The target is a DUF6941 family protein from Enterococcus, and the chain used here may be just one domain of it. Its binding site combines an exposed strand edge with a neighbouring patch of hydrophobic side chains and the loops around them.

Target sequence: MYVNIFFAEGMENQQQGFAQRLSVINPFVAMRAPFIPTALSFTVGIVINGIKPNTSYDFDISITNKETGQEAFKQTINSFSIPEENMDNLTINFDLKNVPFENEGEYECVFSIGSYAKSESLFSQVHNPV

The starting design, our first baseline, is an 89-residue minibinder: MRRRRRRRRRRRRRLLRNDDPGVRFLDLEYEYDEDGDLVAVFIYFERRGPDGRGGTLIKIEIQFSYSPEERERRRRERRRRRRRRRRRR

Backbone model:
């Protein structure tokens, strides 16, 4: 199973005739705000290859500050059923509004599907406009 | 130019479980293409803040990408079903 995790301001699926396209809007590794603590809005994108048809999976995602242990975000989806059709990729977009970030620094985003897990770093920073 | 209309349907909650007491289920939608194949699932939650004020809005979009071989296999199967129905009548 192959999993990629990325962060962006947004993602949209667009149908162009018979083709499906994923547009990624302003991808990033670090989010900047004039002050922290604050609430931030963003998208976590997951692209998965190796999903079995006619199989149920548990999905789990978390975003946790690596220094403080603050769990900024957590969501579980239990027993999600995959269609019987074979597929190339599964794309999961988590469009999140008002996620609380209590501290600056490195956050670990962990995505789990069944027994497989992948992590990716996300950073929160105070941006000084001067 | 807009793409061909896809049908979305609300489904009952019991197809998806959420055991987190801080999270409220809002809605569940399914999207099918013009061949009737499931191409997307949309799941909406709200996570409330610790004191009940504010909250995180969560939209989960799950997209299924089918190979050209799988799409062709399904078209052939639909044709076979139509032929069997005609032969019975």

All structures and binding effects here are computed, not measured. The binder's fourth strand pairs with target residues D88 to K97 through backbone hydrogen bonds. Residues belong to the binder unless marked as the target's.

The first mutant combines V23F, I43Q, F64Y and S67D. In the baseline, I43 rests on target I77 and F64 on target F80, P83, M87 and L90, while V23 and S67 only graze the target. This mutant is predicted to be a much weaker binder. F23 reaches target Q75, but Q43 loses steady contact, Y64 trades target P83 for I82, and V41 leaves target F80. Adding polar groups to a greasy patch is a plausible cause.

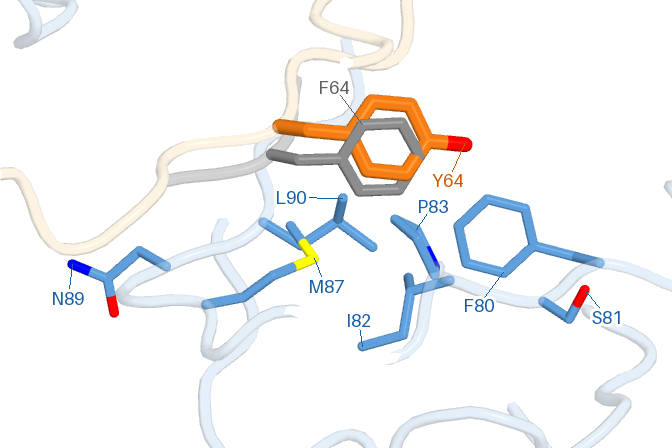
F64Y beside target F80, I82, P83, M87 and L90, with the old side chain gray, the new one orange and target residues blue. Throughout, dashed lines are the polar contacts of just the one model drawn; some don't hold up in repeat predictions, and the text doesn't count them.

Next come L16F, L38F, L57I and Q63E. L16 touches target I77, L38 brushes target P83, L57 pairs with target K97, and Q63 hydrogen-bonds to target Q20. Predicted affinity falls. The phenylalanines gain packing on target F80 and P83, but E63 loses the Q20 bond and I43 leaves target I77. Bulky F16 may be displacing I43, though no single change can be blamed.

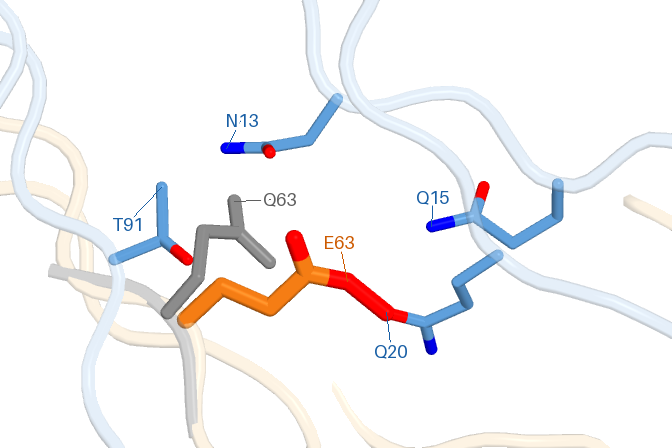
Q63E near target N13, Q15, Q20 and T91.

E61R changes a glutamate that hydrogen-bonds to target N13 and sits close to target D95. The computed takeaway is that binding improves, and R61 joins the baseline. The backbone bond to target N93 persists, while the N13 bond is absent here. Removing the repulsion between two negative side chains probably explains the gain.

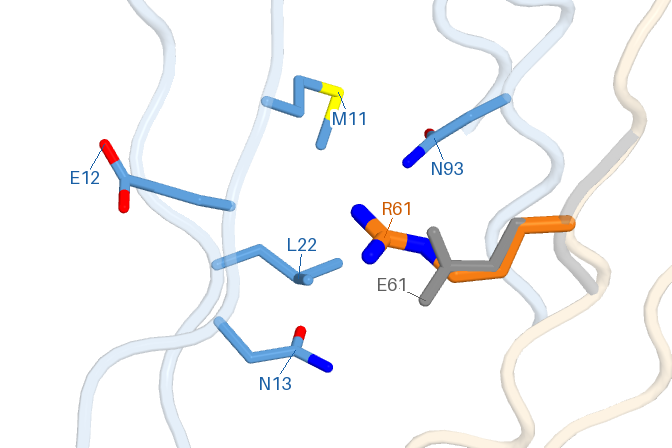
E61R near target E12, N13, L22 and N93.

I43V, I58L and Q63Y alter residues that meet target I77, target F73 and L96, and the backbone of target T91, respectively. The mutant is modelled as the weaker binder. Y63 adds packing on target N13 and L22, but the shorter V43 loses its contact and L58 swaps target L96 for Q75. Looser hydrophobic packing seems to outweigh the addition.

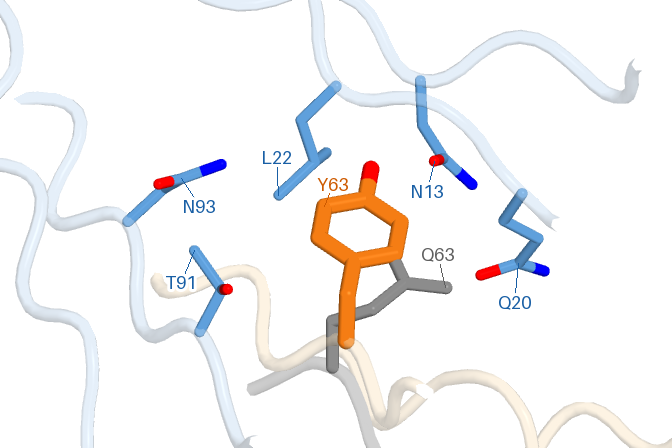
Q63Y near target N13, Q20, L22 and T91.

Now consider D19E, I60Y, Q63D and Y66L. D19 has no steady partner, I60 lies on target I77 and F94, Q63 pairs with target T91, and Y66 leans on target E85. Expected affinity falls sharply, and no reliable bound arrangement emerges. Tyrosine may be too large for position 60, but there are no contacts to check this against.

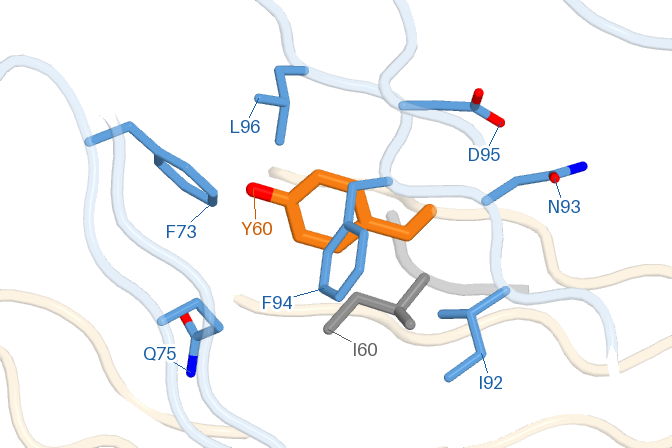
I60Y, overlaid on the earlier design's pose, near target F73, Q75, I92, F94 and L96.

R71Y replaces a helix residue with no lasting target contact. Predicted binding holds steady, so the baseline stays. The ring settles against target G17 and F18, while R17 loses a backbone bond to target N78. This peripheral packing apparently brings little net benefit.

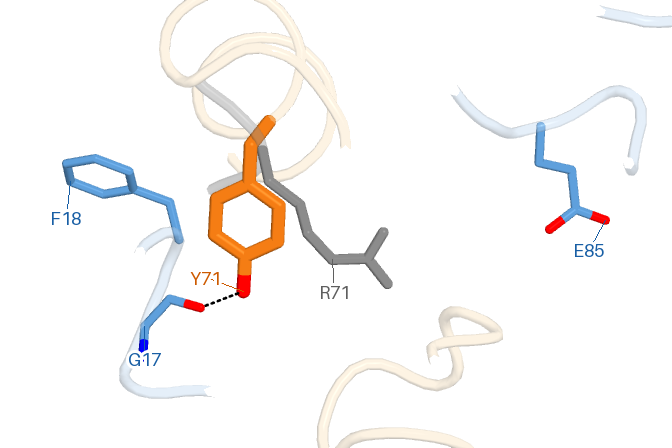
R71Y beside target G17, F18 and E85.

R47I changes an arginine that hydrogen-bonds to the backbone of target K74. The result is predicted to be a far weaker binder, with no dependable placement on the target. Isoleucine's side chain cannot donate a hydrogen bond, so this lone change suggests that R47 is an anchor, although an effect on the binder's fold is also possible.

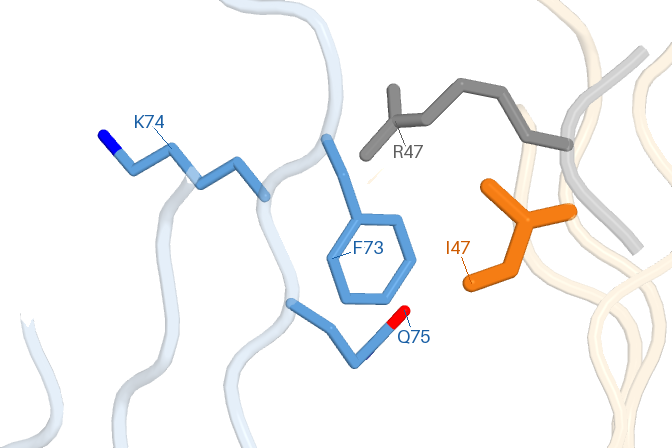
R47I near target F73, K74 and Q75.

In R3N, F45Y and R61A, the old residues are an unengaged R3, an F45 lying on target Q75, and an R61 paired with target N93. Modelled affinity drops steeply. Y45 and A61 keep those contacts, yet V41 and I43 lose their hold on target F80 and I77. That lost packing may be the cost, but which change causes it is unclear.

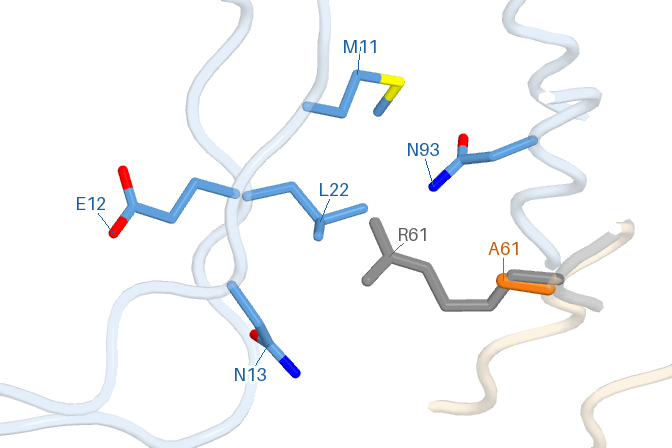
R61A near target E12, N13, L22 and N93.

L38N, F45H and Q63S follow. L38 makes no steady contact, F45 covers target Q75, and Q63 bonds to the backbone of target T91. Binding is predicted to deteriorate greatly, and the complex cannot be placed with confidence. Two hydrophobic residues become polar at once, which might unsettle either the interface or the binder itself.

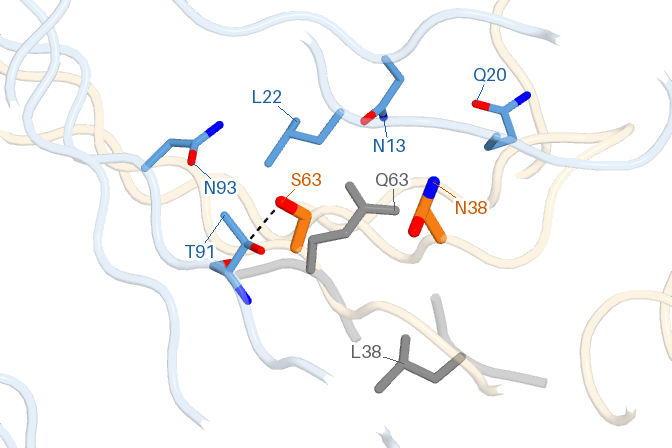
Q63S and L38N, shown with target N13, Q20, L22, T91 and N93.

The next mutant carries T56I, S65N and E70F. T56 hydrogen-bonds to the backbone of target N98, S65 pairs with target D88 and N89, and E70 has no steady partner. It is the stronger binder in the prediction and becomes the baseline. I56 exchanges its hydrogen bond for packing on target F73, V99 and P100. N65 adds a hydrogen bond to target T91, and F70 lies against target E85, removing a negative charge near that acidic residue. Any of the three could contribute.

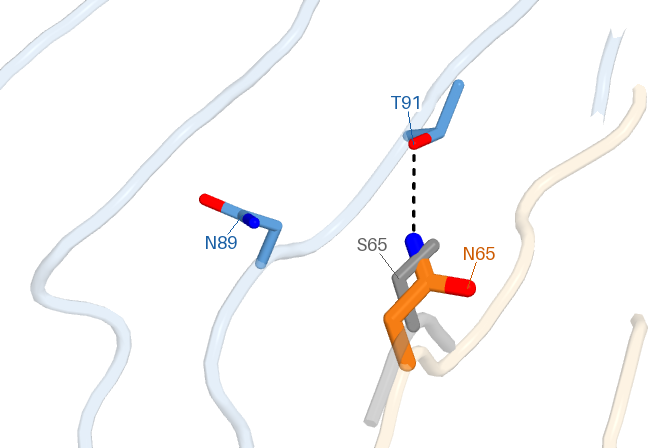
S65N beside target N89 and T91.

F45L, K59S and I60V shrink residues that meet target Q75, the backbone of target D95, and target I77 and F94, respectively. Computed affinity stays level, and the changes are not kept. All these contacts survive, and L15 gains contacts with target N78 and F80. Smaller hydrophobic residues seem adequate at 45 and 60, and the backbone bond at 59 needs no particular side chain.

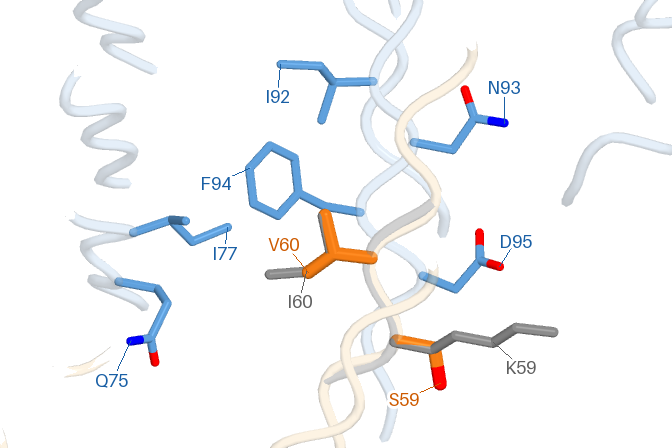
I60V and K59S near target I77, I92, F94 and D95.

With R17K, V41L and R78A, the baseline has R17 grazing target N78, V41 on target F80, and R78 without a steady contact. Predicted binding deteriorates. The new residues touch the same partners as the old, so the contacts do not explain the loss.

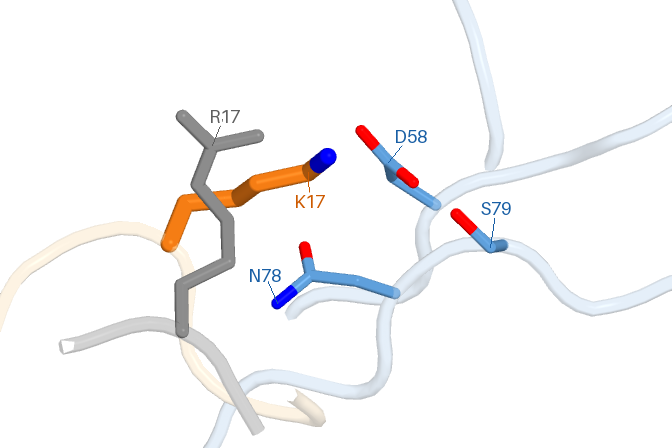
R17K near target D58, N78 and S79.

V39I, G49L, G55S and S67T come next. V39 brushes target Q20, G49 has no steady contact, G55 skims target K97 and N98, and S67 shares a backbone bond with target N86. This mutant is expected to be the stronger binder, and all four changes enter the baseline. L49 now reaches target P100, and T67 keeps its bond while packing against target N86 and M87. I39 and S55 remain marginal, so extra packing at both ends of the paired strand is the likeliest explanation.

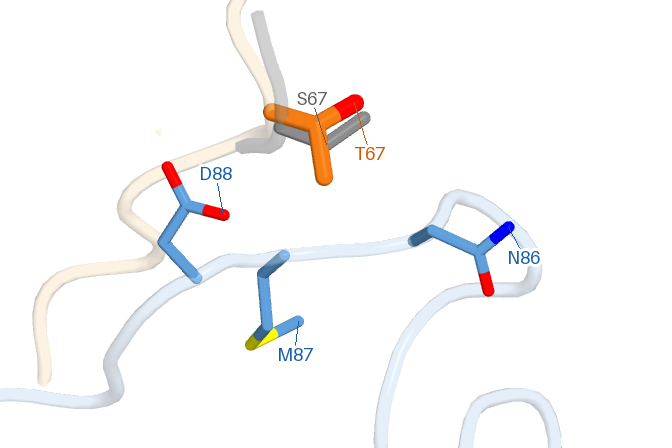
S67T beside target N86, M87 and D88.

I62V trims a side chain nestled among target F80, L90 and I92. Predicted affinity stays level, and I62 is retained. Valine reaches all three partners, suggesting that the extra carbon is dispensable. R61 loses a hydrogen bond to target N13, which it makes in this baseline, at no evident cost.

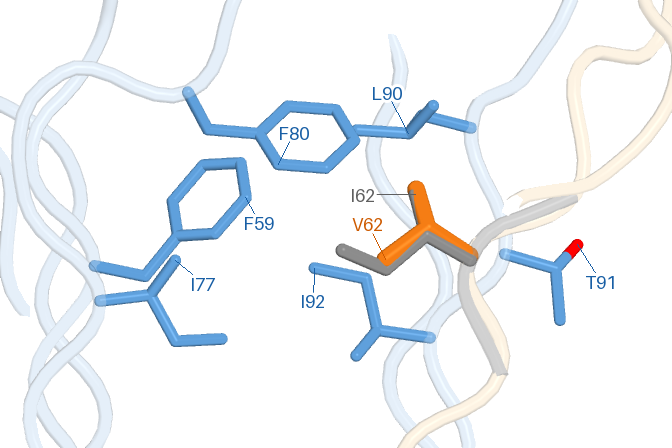
I62V among target I77, F80, L90 and I92.

The same I62V is then joined by L16V and P68E. L16 lightly touches target I77 and N78, and P68 just reaches target D88. Modelled binding holds steady, leaving the baseline unchanged. V62 keeps its partners, and V16 and E68 stay on the fringe, where they probably matter little.

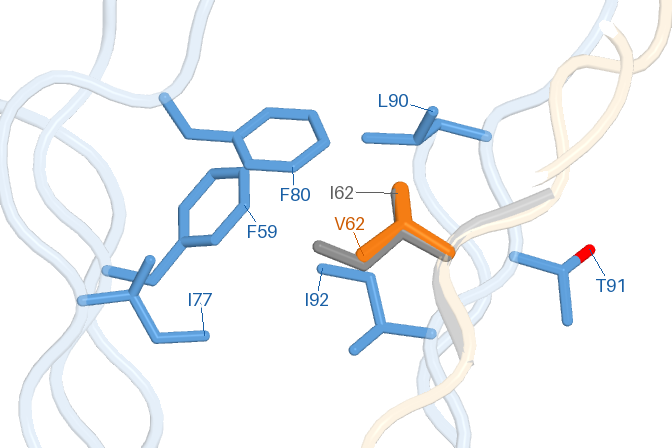
I62V near target F59, F80, L90 and I92.

R71Y is tried on the present baseline, where R71 brushes target F18 and A19. The mutant is predicted to be neither stronger nor weaker, and is set aside. Y71 packs on target F18 and R73 gains a salt bridge to target E85, while R61 loses its bond to target N13. Again, a ring here seems to offer no net advantage.

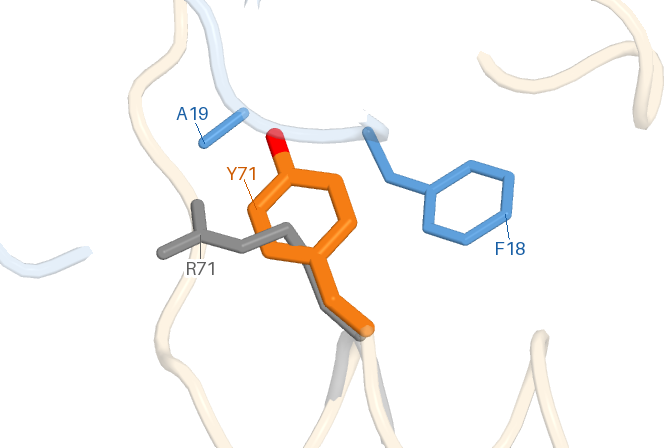
R71Y beside target F18 and A19.

Q63S shortens a residue that hydrogen-bonds to target Q20 and pairs with target T91. Computed affinity stays level, so Q63 remains. Serine keeps only the backbone pairing. The Q20 bond thus looks expendable, and Q63S alone is unlikely to explain the large loss seen with L38N and F45H.

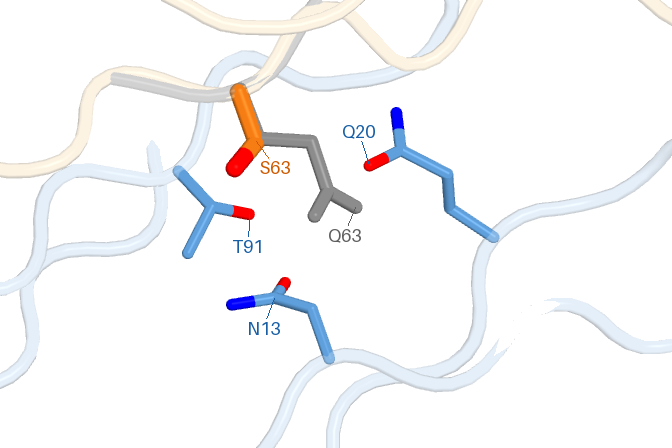
Q63S near target N13, Q20 and T91.

The best design carries E61R, T56I, S65N, E70F, V39I, G49L, G55S and S67T. It is predicted to bind far better than the start, with a confidently modelled interface.

Final sequence: MRRRRRRRRRRRRRLLRNDDPGVRFLDLEYEYDEDGDLIAVFIYFERRLPDGRGSILIKIRIQFNYTPEFRERRRRERRRRRRRRRRRR

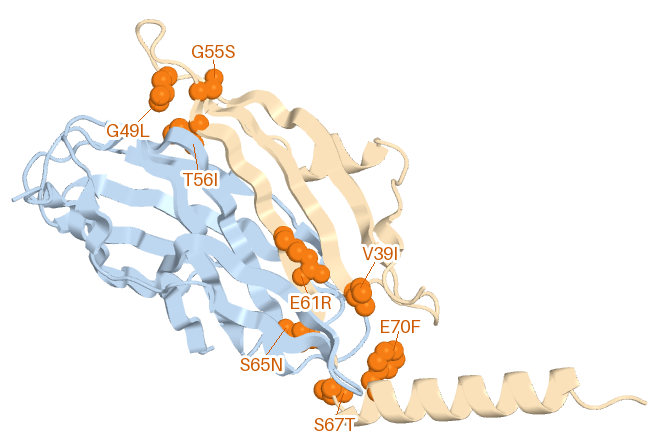
The final complex, with the target pale blue, the binder pale orange and side chains that differ from the start as orange spheres.

The predictions favor a binder whose residues 57 to 67 pair along the target's edge from K97 to N86, with hydrophobic side chains covering the adjacent patch. I58 meets target F73 and L96, I60 meets target I77 and F94, and I62 and F64 share target F80 and L90, supported by V41 and I43. Valine is tolerated at 62 and, in combination, at 60, as is leucine at 45, while position 63 can accept serine.

The predictions also favor arginine at 47 to bond with the backbone of target K74, and arginine over glutamate at 61, near target D95. Hydrophobic residues at 49 and 56 by target P100, asparagine at 65, threonine at 67 and phenylalanine at 70 all belong to improved mutants, though none was tested alone. Avoid isoleucine at 47 and negative charge beside target D95. Be wary of smaller or polar residues at 43, polar groups at 45 and 64, and a large ring at 60, all of which appeared only in combinations predicted to bind worse.